# Shaping a nanobody against an HPt domain protein

The target is an HPt domain-containing protein from Alphaproteobacteria, possibly a single domain of it.

Target sequence: MSTGPGSGGGAVDFDHLETYCAGDMQVVTDVLVVFREQAQAWAERLADPGEGGPSEGWRDLAHTIKGAARGIGALALGEAADRAEHGAPSDLAAVRAELDAAVAEVEGYLTRIGGG

The binder is a nanobody of 126 residues, and at the start the model cannot place it on the target with confidence.

Starting design: QVQLQESGGGLVQAGGSLRLSCAASGSIGGVNLMGWYRQAPGKEREFVAGITSSGSKNYADSVKGRFTISRDNAKNTVYLQMNSLKPEDTAVYYCAVPELSDDPEDWLGEILKRYWGQGTQVTVSS

Predicted starting complex, target first:
């Protein structure tokens, strides 16, 4: 399947990350591996955001996810996280949905470039 | 912070084997990925092998089939088994762990920083 420039169309703009890393694919891999590993912990915290104190814990989590999302080019995740950071705990459902989408794309990408 | 201690380097004849170890200690947050890099005199540092906490591995083409990376998560230790060594494998080998940060304003920049060990010399004589 072929699309125009920036054919990602998905949850993560890998061309953005590859360009930022000056085409160094090992650096790209390292960044995405760290994202995937951290995302597992974030998903657990998003499933139980009130356990650590709702006024501080979930807002700090959303803030962290926003920065990571912007770093790897996950624009929709970044927007959802930004909204949650400045909104209410009910906004975390969208963060979780976008996080899952971003993780799925990262896993697929890592499989394709790492040769499994 | 994270401290890295490499060991296992030395002098070996071509065709021989060495096993490098790297133990990570200190703050735990940065141990999602551990890797080995090497730098020969006058050359740029290059990636050798990496392993995630979940066990996924990757290797530079120049070492595939000869080197094996492994990890003991309980000890936060990564190993590099180097077989069929060649003179061109001569280098200082560095262990590296990406710095893990929850600073959202510079998340990517912090990940790109790495904690590095002091290095261990591997010398392969012909």
């Amino acid at each position: 399947m072929s699309t125009g420039p920036g054919s990602g169309g998905g949850a993560v703009d890998f061309d953005h990350l590859e360009t930022y890393c000056a085409g160094d694919m090992q650096v790209v891999t390292d960044v995405l591996v760290v994202f995937r590993e951290q995302a597992q912990a974030w998903a657990e915290r998003l499933a139980d955001p009130g356990e650590g104190g709702p006024s501080e814990g979930w807002r700090d989590l959303a803030h962290t996810i926003k920065g990571a999302a912007r770093g790897i080019g996950a624009l929709a995740l970044g927007e959802a996280a930004d909204r949650a950071e400045h909104g209410a705990p009910s906004d975390l459902a969208a963060v979780r949905a976008e996080l899952d989408a971003a993780v799925a794309e990262v896993e697929g990408y890592l499989t394709r470039i790492g040769g499994g | 912070q994270v401290q890295l201690q490499e060991s296992g380097g030395g002098l070996v004849q071509a065709g021989g084997s060495l096993r490098l170890s790297c133990a990570a200690s200190g703050s735990i947050g940065g141990v999602n990925l551990m890797g080995w890099y090497r730098q020969a005199p006058g050359k740029e540092r290059e990636f050798v092998a990496g392993i995630t906490s979940s066990g996924s591995k990757n290797y530079a083409d120049s070492v595939k089939g000869r080197f094996t990376i492994s990890r003991d998560n309980a000890k936060n230790t990564v190993y590099l088994q180097m077989n069929s060594l060649k003179p061109e494998d001569t280098a200082v080998y560095y262990c590296a762990v990406p710095e893990l940060s929850d600073d959202p304003e510079d998340w990517l920049g912090e990940i790109l920083k790495r904690y590095w060990g002091q290095g261990t010399q591997v010398t392969v004589s012909s």

Numbering runs sequentially along each chain, without an antibody scheme. Every structure and binding effect here is a prediction, and experiments might disagree. Each round makes substitutions in the working design, the best binder so far, and is judged against it.

## Round 1

Do D103N and I111L, both in CDR3, strengthen binding to the target?

Result: Yes, predicted binding strengthens, and both are kept.

The binder now has a defined pose, with L111 against target V31 and V34, a natural match of greasy side chains. N103 holds no consistent contact. Since the substitutions arrive together, neither can claim the gain.

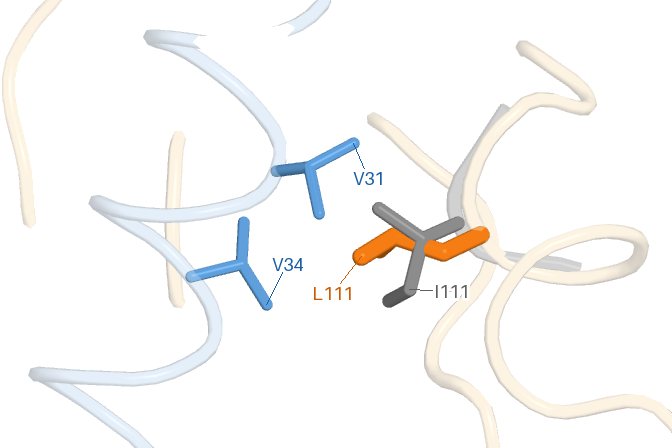
I111L beside target V31 and V34, with the old side chain gray, the new one orange and target residues blue. Each close-up shows one of several predicted models, with close polar atoms joined by dashes; only those that persist from model to model count as bonds in the text.

## Round 2

Does the CDR3 variant with E105K and R114W weaken or strengthen the association?

Result: It weakens the predicted association and is dropped.

Before, E105 grazes target H63 and R114 forms a salt bridge with target D30. Afterward, the binder cannot be placed reliably. Tryptophan cannot replace that charge pairing, though the charge reversal at 105 may also matter.

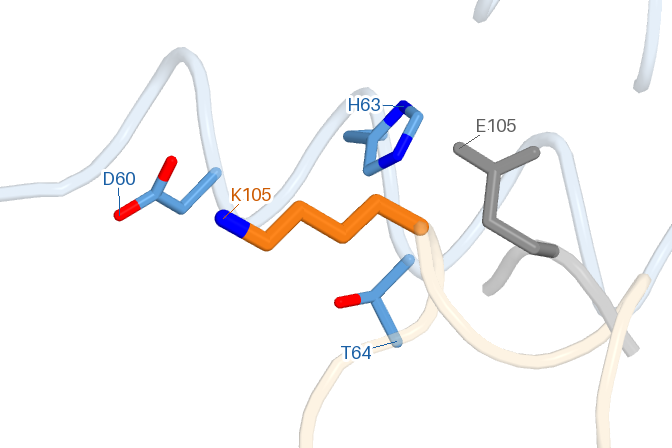
E105K near target D60, H63 and T64, with the variant laid onto the earlier pose.

## Round 3

Does P104A, in CDR3, help, hurt or make no difference?

Result: It is predicted to help, and it joins the working design.

Proline rests against target H63, whereas alanine has no lasting contact, so the contacts do not explain the gain. Perhaps the loop settles better without proline's rigid ring.

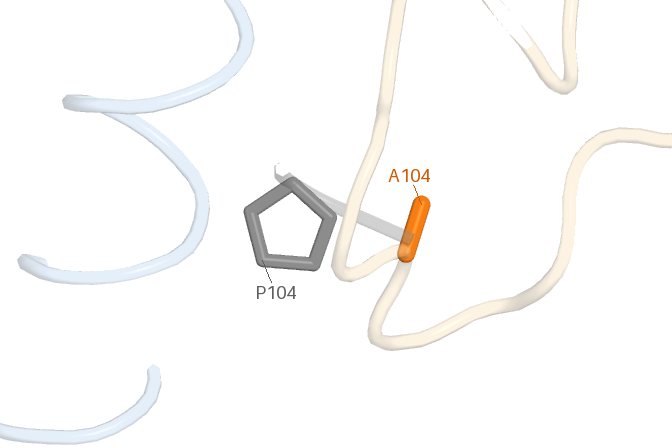
P104A, with the old binder laid onto the new pose and no target residue close enough to draw.

## Round 4

Would a variant with L33Y in CDR1 and N103D in CDR3 bind better or worse?

Result: Much worse, by prediction, so both are discarded.

L33 lies against target D30 and V34, and N103 brushes target T64. The variant's placement is uncertain. Tyrosine may be too bulky here, or the restored negative charge may be unwelcome.

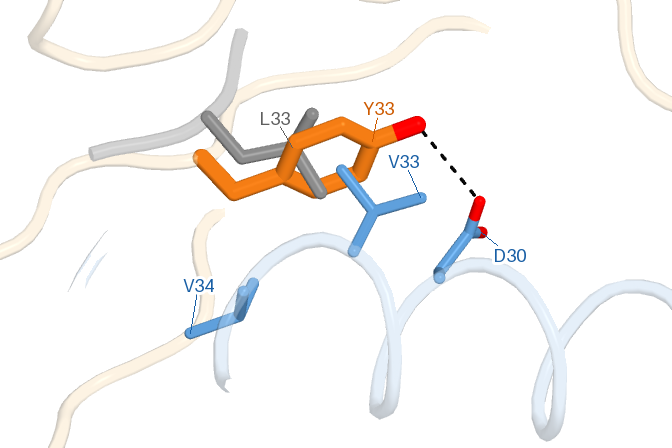
L33Y beside target D30, V33 and V34.

## Round 5

What should we expect from S53Y, in CDR2?

Result: Expect much weaker binding. Serine stays.

S53 hydrogen-bonds to target E37, and this substitution alone leaves the binder without a dependable pose. Tyrosine also has a hydroxyl, but carries it on a long, rigid ring that probably does not fit.

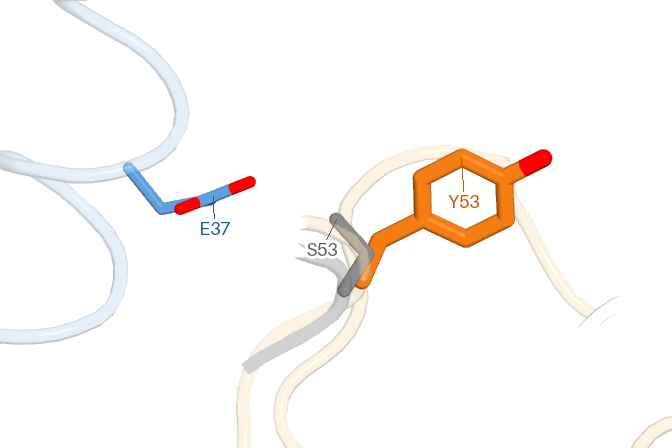
S53Y beside target E37.

## Round 6

Does V31I, in the binder's CDR1, strengthen binding?

Result: Yes, in the model it does, and it is carried forward.

Neither side chain touches the target consistently, but the neighboring binder residue N32 now meets target V34. The benefit may be indirect, through the shape of the loop.

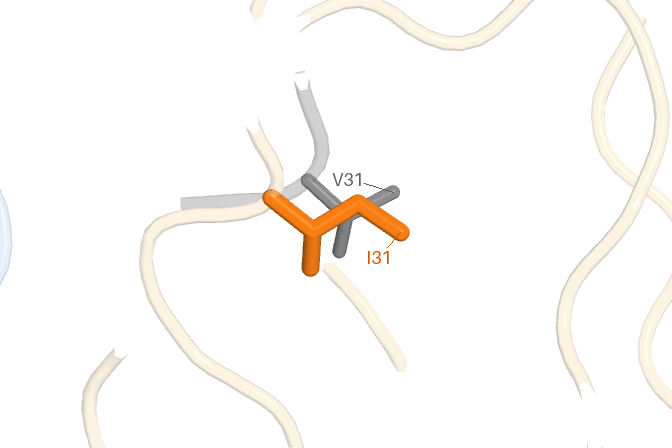
The binder's V31I, with no target residue close enough to draw.

## Round 7

Does S56Y, in CDR2, weaken or strengthen the association?

Result: The computed association weakens, so it is not adopted.

Serine and tyrosine both just skim target R36, while binder N32 loses its contact with target V34. In this setting, the ring appears to add bulk without finding a surface to cover.

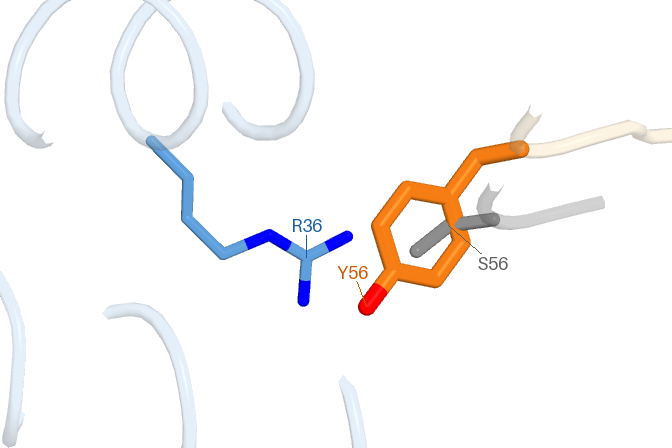
S56Y beside target R36.

## Round 8

How should we rate D102R with L112I, both in CDR3: helpful, harmful or neutral?

Result: Very harmful to predicted binding. Neither is kept.

D102 lightly touches target T64, and L112 sits against the ring of target Y20. With the pair changed, no convincing pose emerges. The charge reversal could be responsible, as could isoleucine's branching close to the backbone.

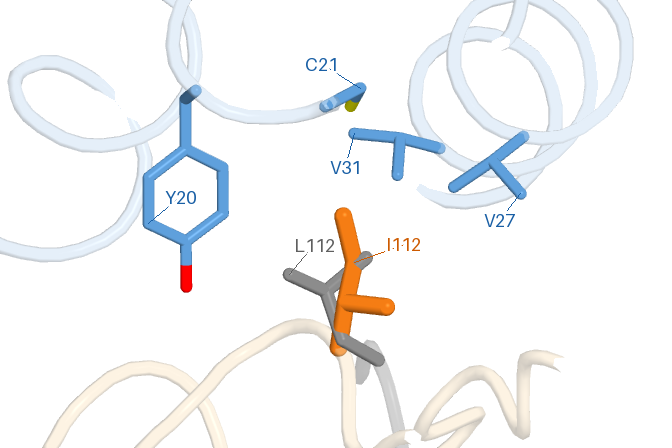
L112I among target Y20, C21, V27 and V31.

## Round 9

Would A104S, in CDR3, bind better or worse than the working design?

Result: Predicted binding drops, and alanine remains.

Neither residue keeps a contact with the target, so the interface offers no explanation. The loop's own conformation may be what matters.

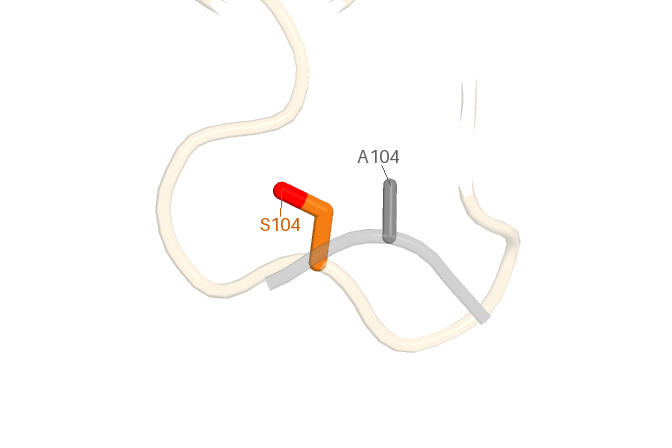
A104S, with no target residue close enough to draw.

## Round 10

What should we expect from S54G and S56Y in CDR2, together with E105D and G109E in CDR3?

Result: Expect stronger binding. All four enter the working design.

G54 keeps the backbone hydrogen bond to target E37 while giving up serine's side-chain bond. Position 56 goes from skimming target R36 to covering target T29, V33 and G115, and hydrogen-bonds to the G115 backbone. D105 preserves glutamate's hydrogen bond to target H63, and E109 grazes target Y20, where glycine had no regular contact.

There are losses too: binder L33 leaves target V34, S53 releases target E37, and W107 leaves target I72. S56Y alone lowered predicted binding, so its value may depend on its companions. Glycine might give the ring room, but nothing isolates that effect.

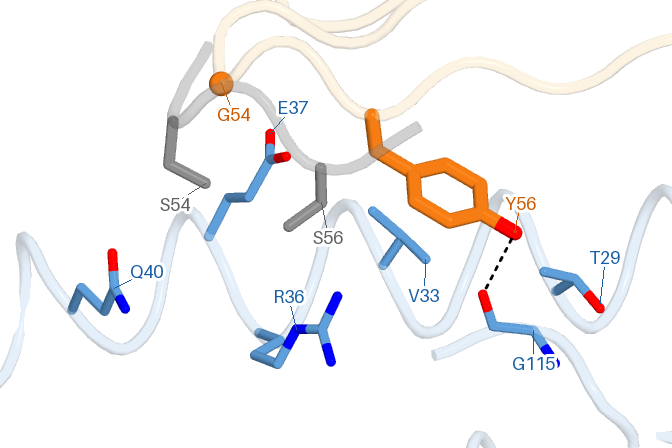
S56Y and S54G near target T29, V33, R36, E37, Q40 and G115.

## Round 11

Do Y56R in CDR2 and L111F in CDR3 strengthen binding?

Result: No, modelled binding becomes much weaker, and both are rejected.

Y56 covers target T29, V33 and G115, and L111 covers target V31 and V34. The variant has no reliable placement. Arginine puts a charge on a largely nonpolar patch, and phenylalanine may crowd the valines. Either could be the cause.

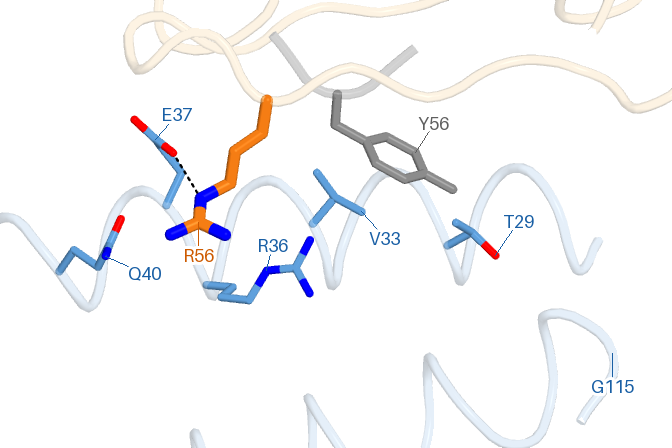
Y56R near target T29, V33, R36, E37, Q40 and G115.

## Round 12

Do Y56F in CDR2 and L100D in CDR3 weaken or strengthen the association?

Result: They greatly weaken it in the prediction and are set aside.

F56 retains only target V33, losing T29 and G115 along with the hydroxyl's hydrogen bond. D100 loses leucine's light touch on target Q38, and binder D102 loses a backbone hydrogen bond to target T64. Binder W107 regains target I72 and R114 regains its salt bridge to target D30, yet these gains evidently do not compensate.

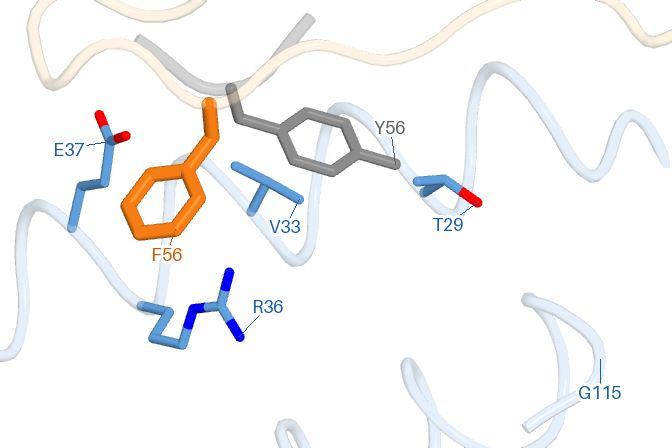
Y56F near target T29, V33, R36, E37 and G115.

## Round 13

Do L100N and L108P, both in CDR3, help, hurt or change nothing?

Result: They hurt predicted binding badly. Both leucines stay.

L100 only brushes target Q38, but L108 nestles among target L17, Y20, V31 and G71. The model can no longer settle on a pose. Proline plausibly underfills that hydrophobic site and distorts the backbone, although L100N may contribute.

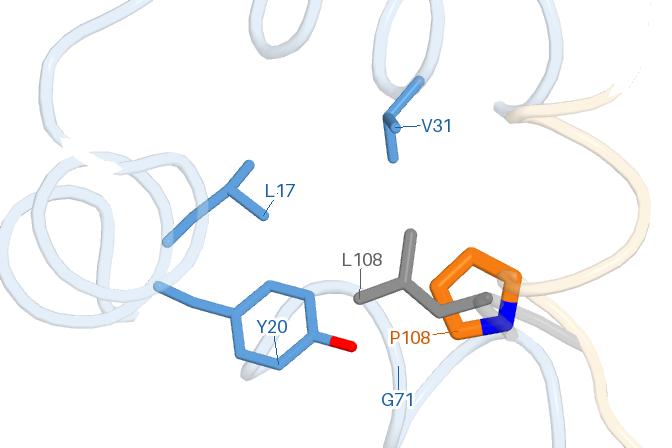
L108P among target L17, Y20, V31 and G71.

## Round 14

Would L111V, in CDR3, bind better or worse?

Result: Far worse in the model, so leucine is retained.

Leucine reaches target V31 and V34, and valine alone is enough to make the pose uncertain. The designs with isoleucine or phenylalanine here also lack a clear pose, though they differ elsewhere too. The site seems to need leucine's particular shape as well as its hydrophobicity.

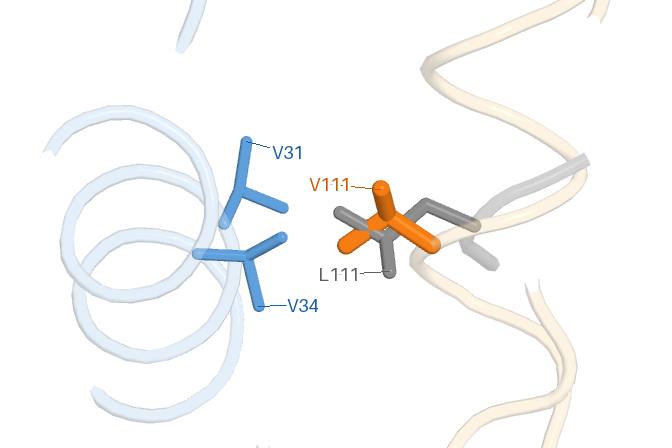
L111V beside target V31 and V34.

## Round 15

What should we expect from T52H with S53N, in CDR2?

Result: Expect a large loss of binding. The working design stands.

T52 lies against target V33 and E37 and hydrogen-bonds to E37, which S53 just touches. The variant cannot be positioned with confidence. Both replacements can donate hydrogen bonds, so their greater size or different geometry is a likelier problem.

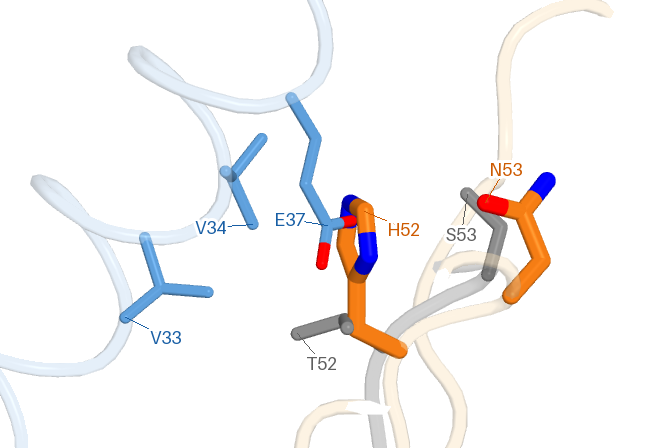
T52H and S53N near target V33, V34 and E37, with the variant laid onto the earlier pose.

## Round 16

Do N32S in CDR1 and N58Y in CDR2 strengthen binding?

Result: Yes, computed binding improves, and both are adopted.

N58 hydrogen-bonds to target Q26 and D30. Y58 keeps the D30 bond and spreads across target T29, D30 and V33, offering a broad surface as well as a polar tip. S32 only skims target V34 and Q38, where asparagine pressed against V34.

Binder Y56 gives up target T29, but three contacts return: L33 with target V34, S53 with target E37, and W107 with target I72. The gain belongs to the pair.

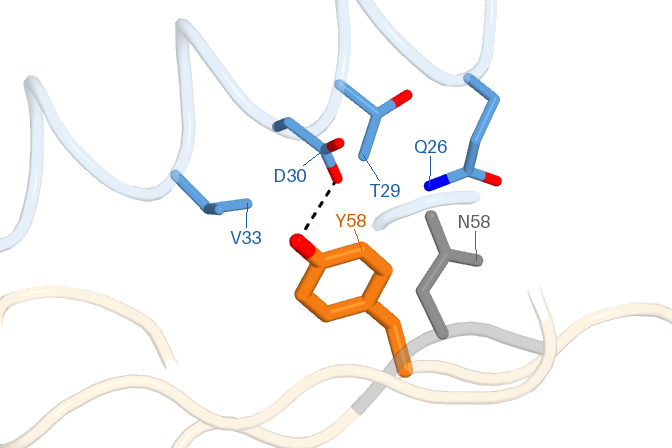
N58Y near target Q26, T29, D30 and V33.

## Round 17

Does T52P in CDR2, with L100A, A104L and L108V in CDR3, weaken or strengthen the association?

Result: The predicted association weakens sharply, and none is kept.

P52 still meets target V33 and E37 but has no hydroxyl to bond with E37. V108 retains target Y20, V31 and G71 but no longer reaches L17. Position 100 loses faint contacts with target V34 and Q38, and position 104 with target H63 and T64. Binder W107 loses its hydrogen bond to target Q38, while L112 shifts from target Y20 to V27. Several losses probably add up.

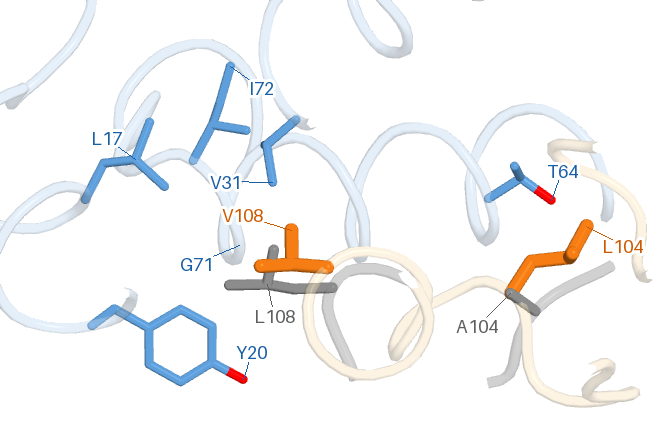
L108V and A104L near target L17, Y20, V31, T64, G71 and I72.

## Round 18

Do T52L, S53T and Y56F in CDR2, with L108R in CDR3, help, hurt or change nothing?

Result: They are predicted to hurt severely and are discarded.

T52 and S53 both hydrogen-bond to target E37, Y56 rests on target V33, and L108 occupies its hydrophobic site. The variant has no trustworthy pose. Leucine cannot make threonine's hydrogen bond, and arginine would be costly to bury, but the four effects cannot be separated.

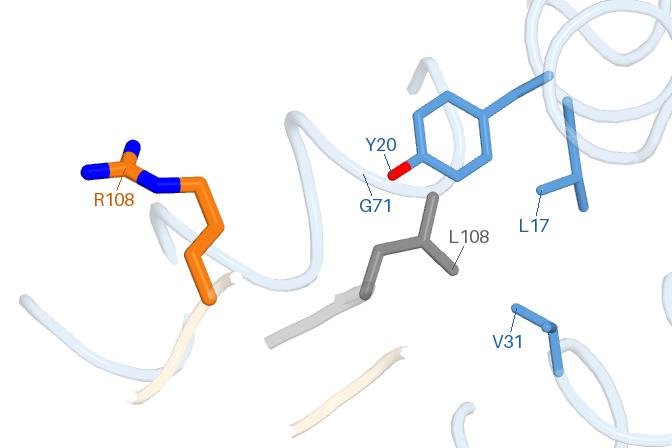
L108R among target L17, Y20, V31 and G71, with the variant laid onto the earlier pose.

## The final design

The best design comes from round 16. It has a confidently modelled interface and is predicted to bind far better than the start. It carries V31I, N32S, S54G, S56Y, N58Y, D103N, P104A, E105D, G109E and I111L.

Final sequence: QVQLQESGGGLVQAGGSLRLSCAASGSIGGISLMGWYRQAPGKEREFVAGITSGGYKYYADSVKGRFTISRDNAKNTVYLQMNSLKPEDTAVYYCAVPELSDNADDWLEELLKRYWGQGTQVTVSS

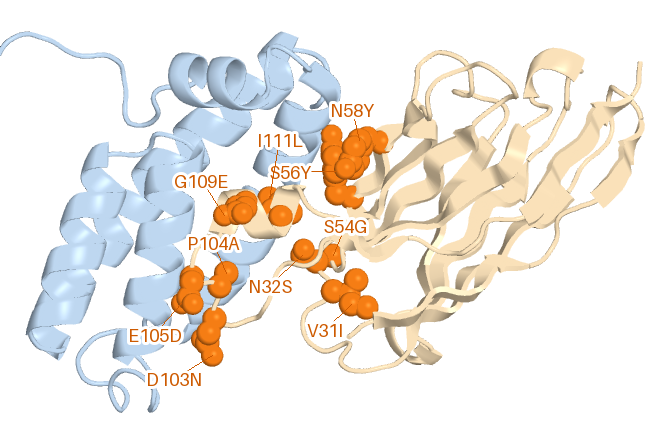
The whole final complex, with the target pale blue, the binder pale orange and side chains that differ from the start as orange spheres.

## What this target wants

The predictions favor a hydrophobic CDR3 laid against the target's helices. Binder W107, never varied, contacts target V31, V34, F35, G67, A68 and I72 and hydrogen-bonds to Q38. Leucines suit the positions around it: 108 among target L17, Y20, V31 and G71, 111 on target V31 and V34, and 112 on target Y20. Binder L33 adds contact with target D30 and V34, and framework F47 meets target Q26.

Around target E37, the predictions favor small hydrogen-bonding residues: binder T52, S53 and the backbone of G54. Target D30 pairs with binder R114 and Y58, and the tyrosines at 56 and 58 both cover target V33, although Y56 is favored only in combination with other substitutions.

The clearest things to avoid, each tried alone, are a bulky ring at binder position 53, valine at 111, and proline or serine in place of A104. Grouped substitutions also caution against replacing T52, L100 or L108. Overall, the predictions favor closely fitted leucines on the nonpolar surface and well-placed hydrogen-bond donors at the acidic residues beside it.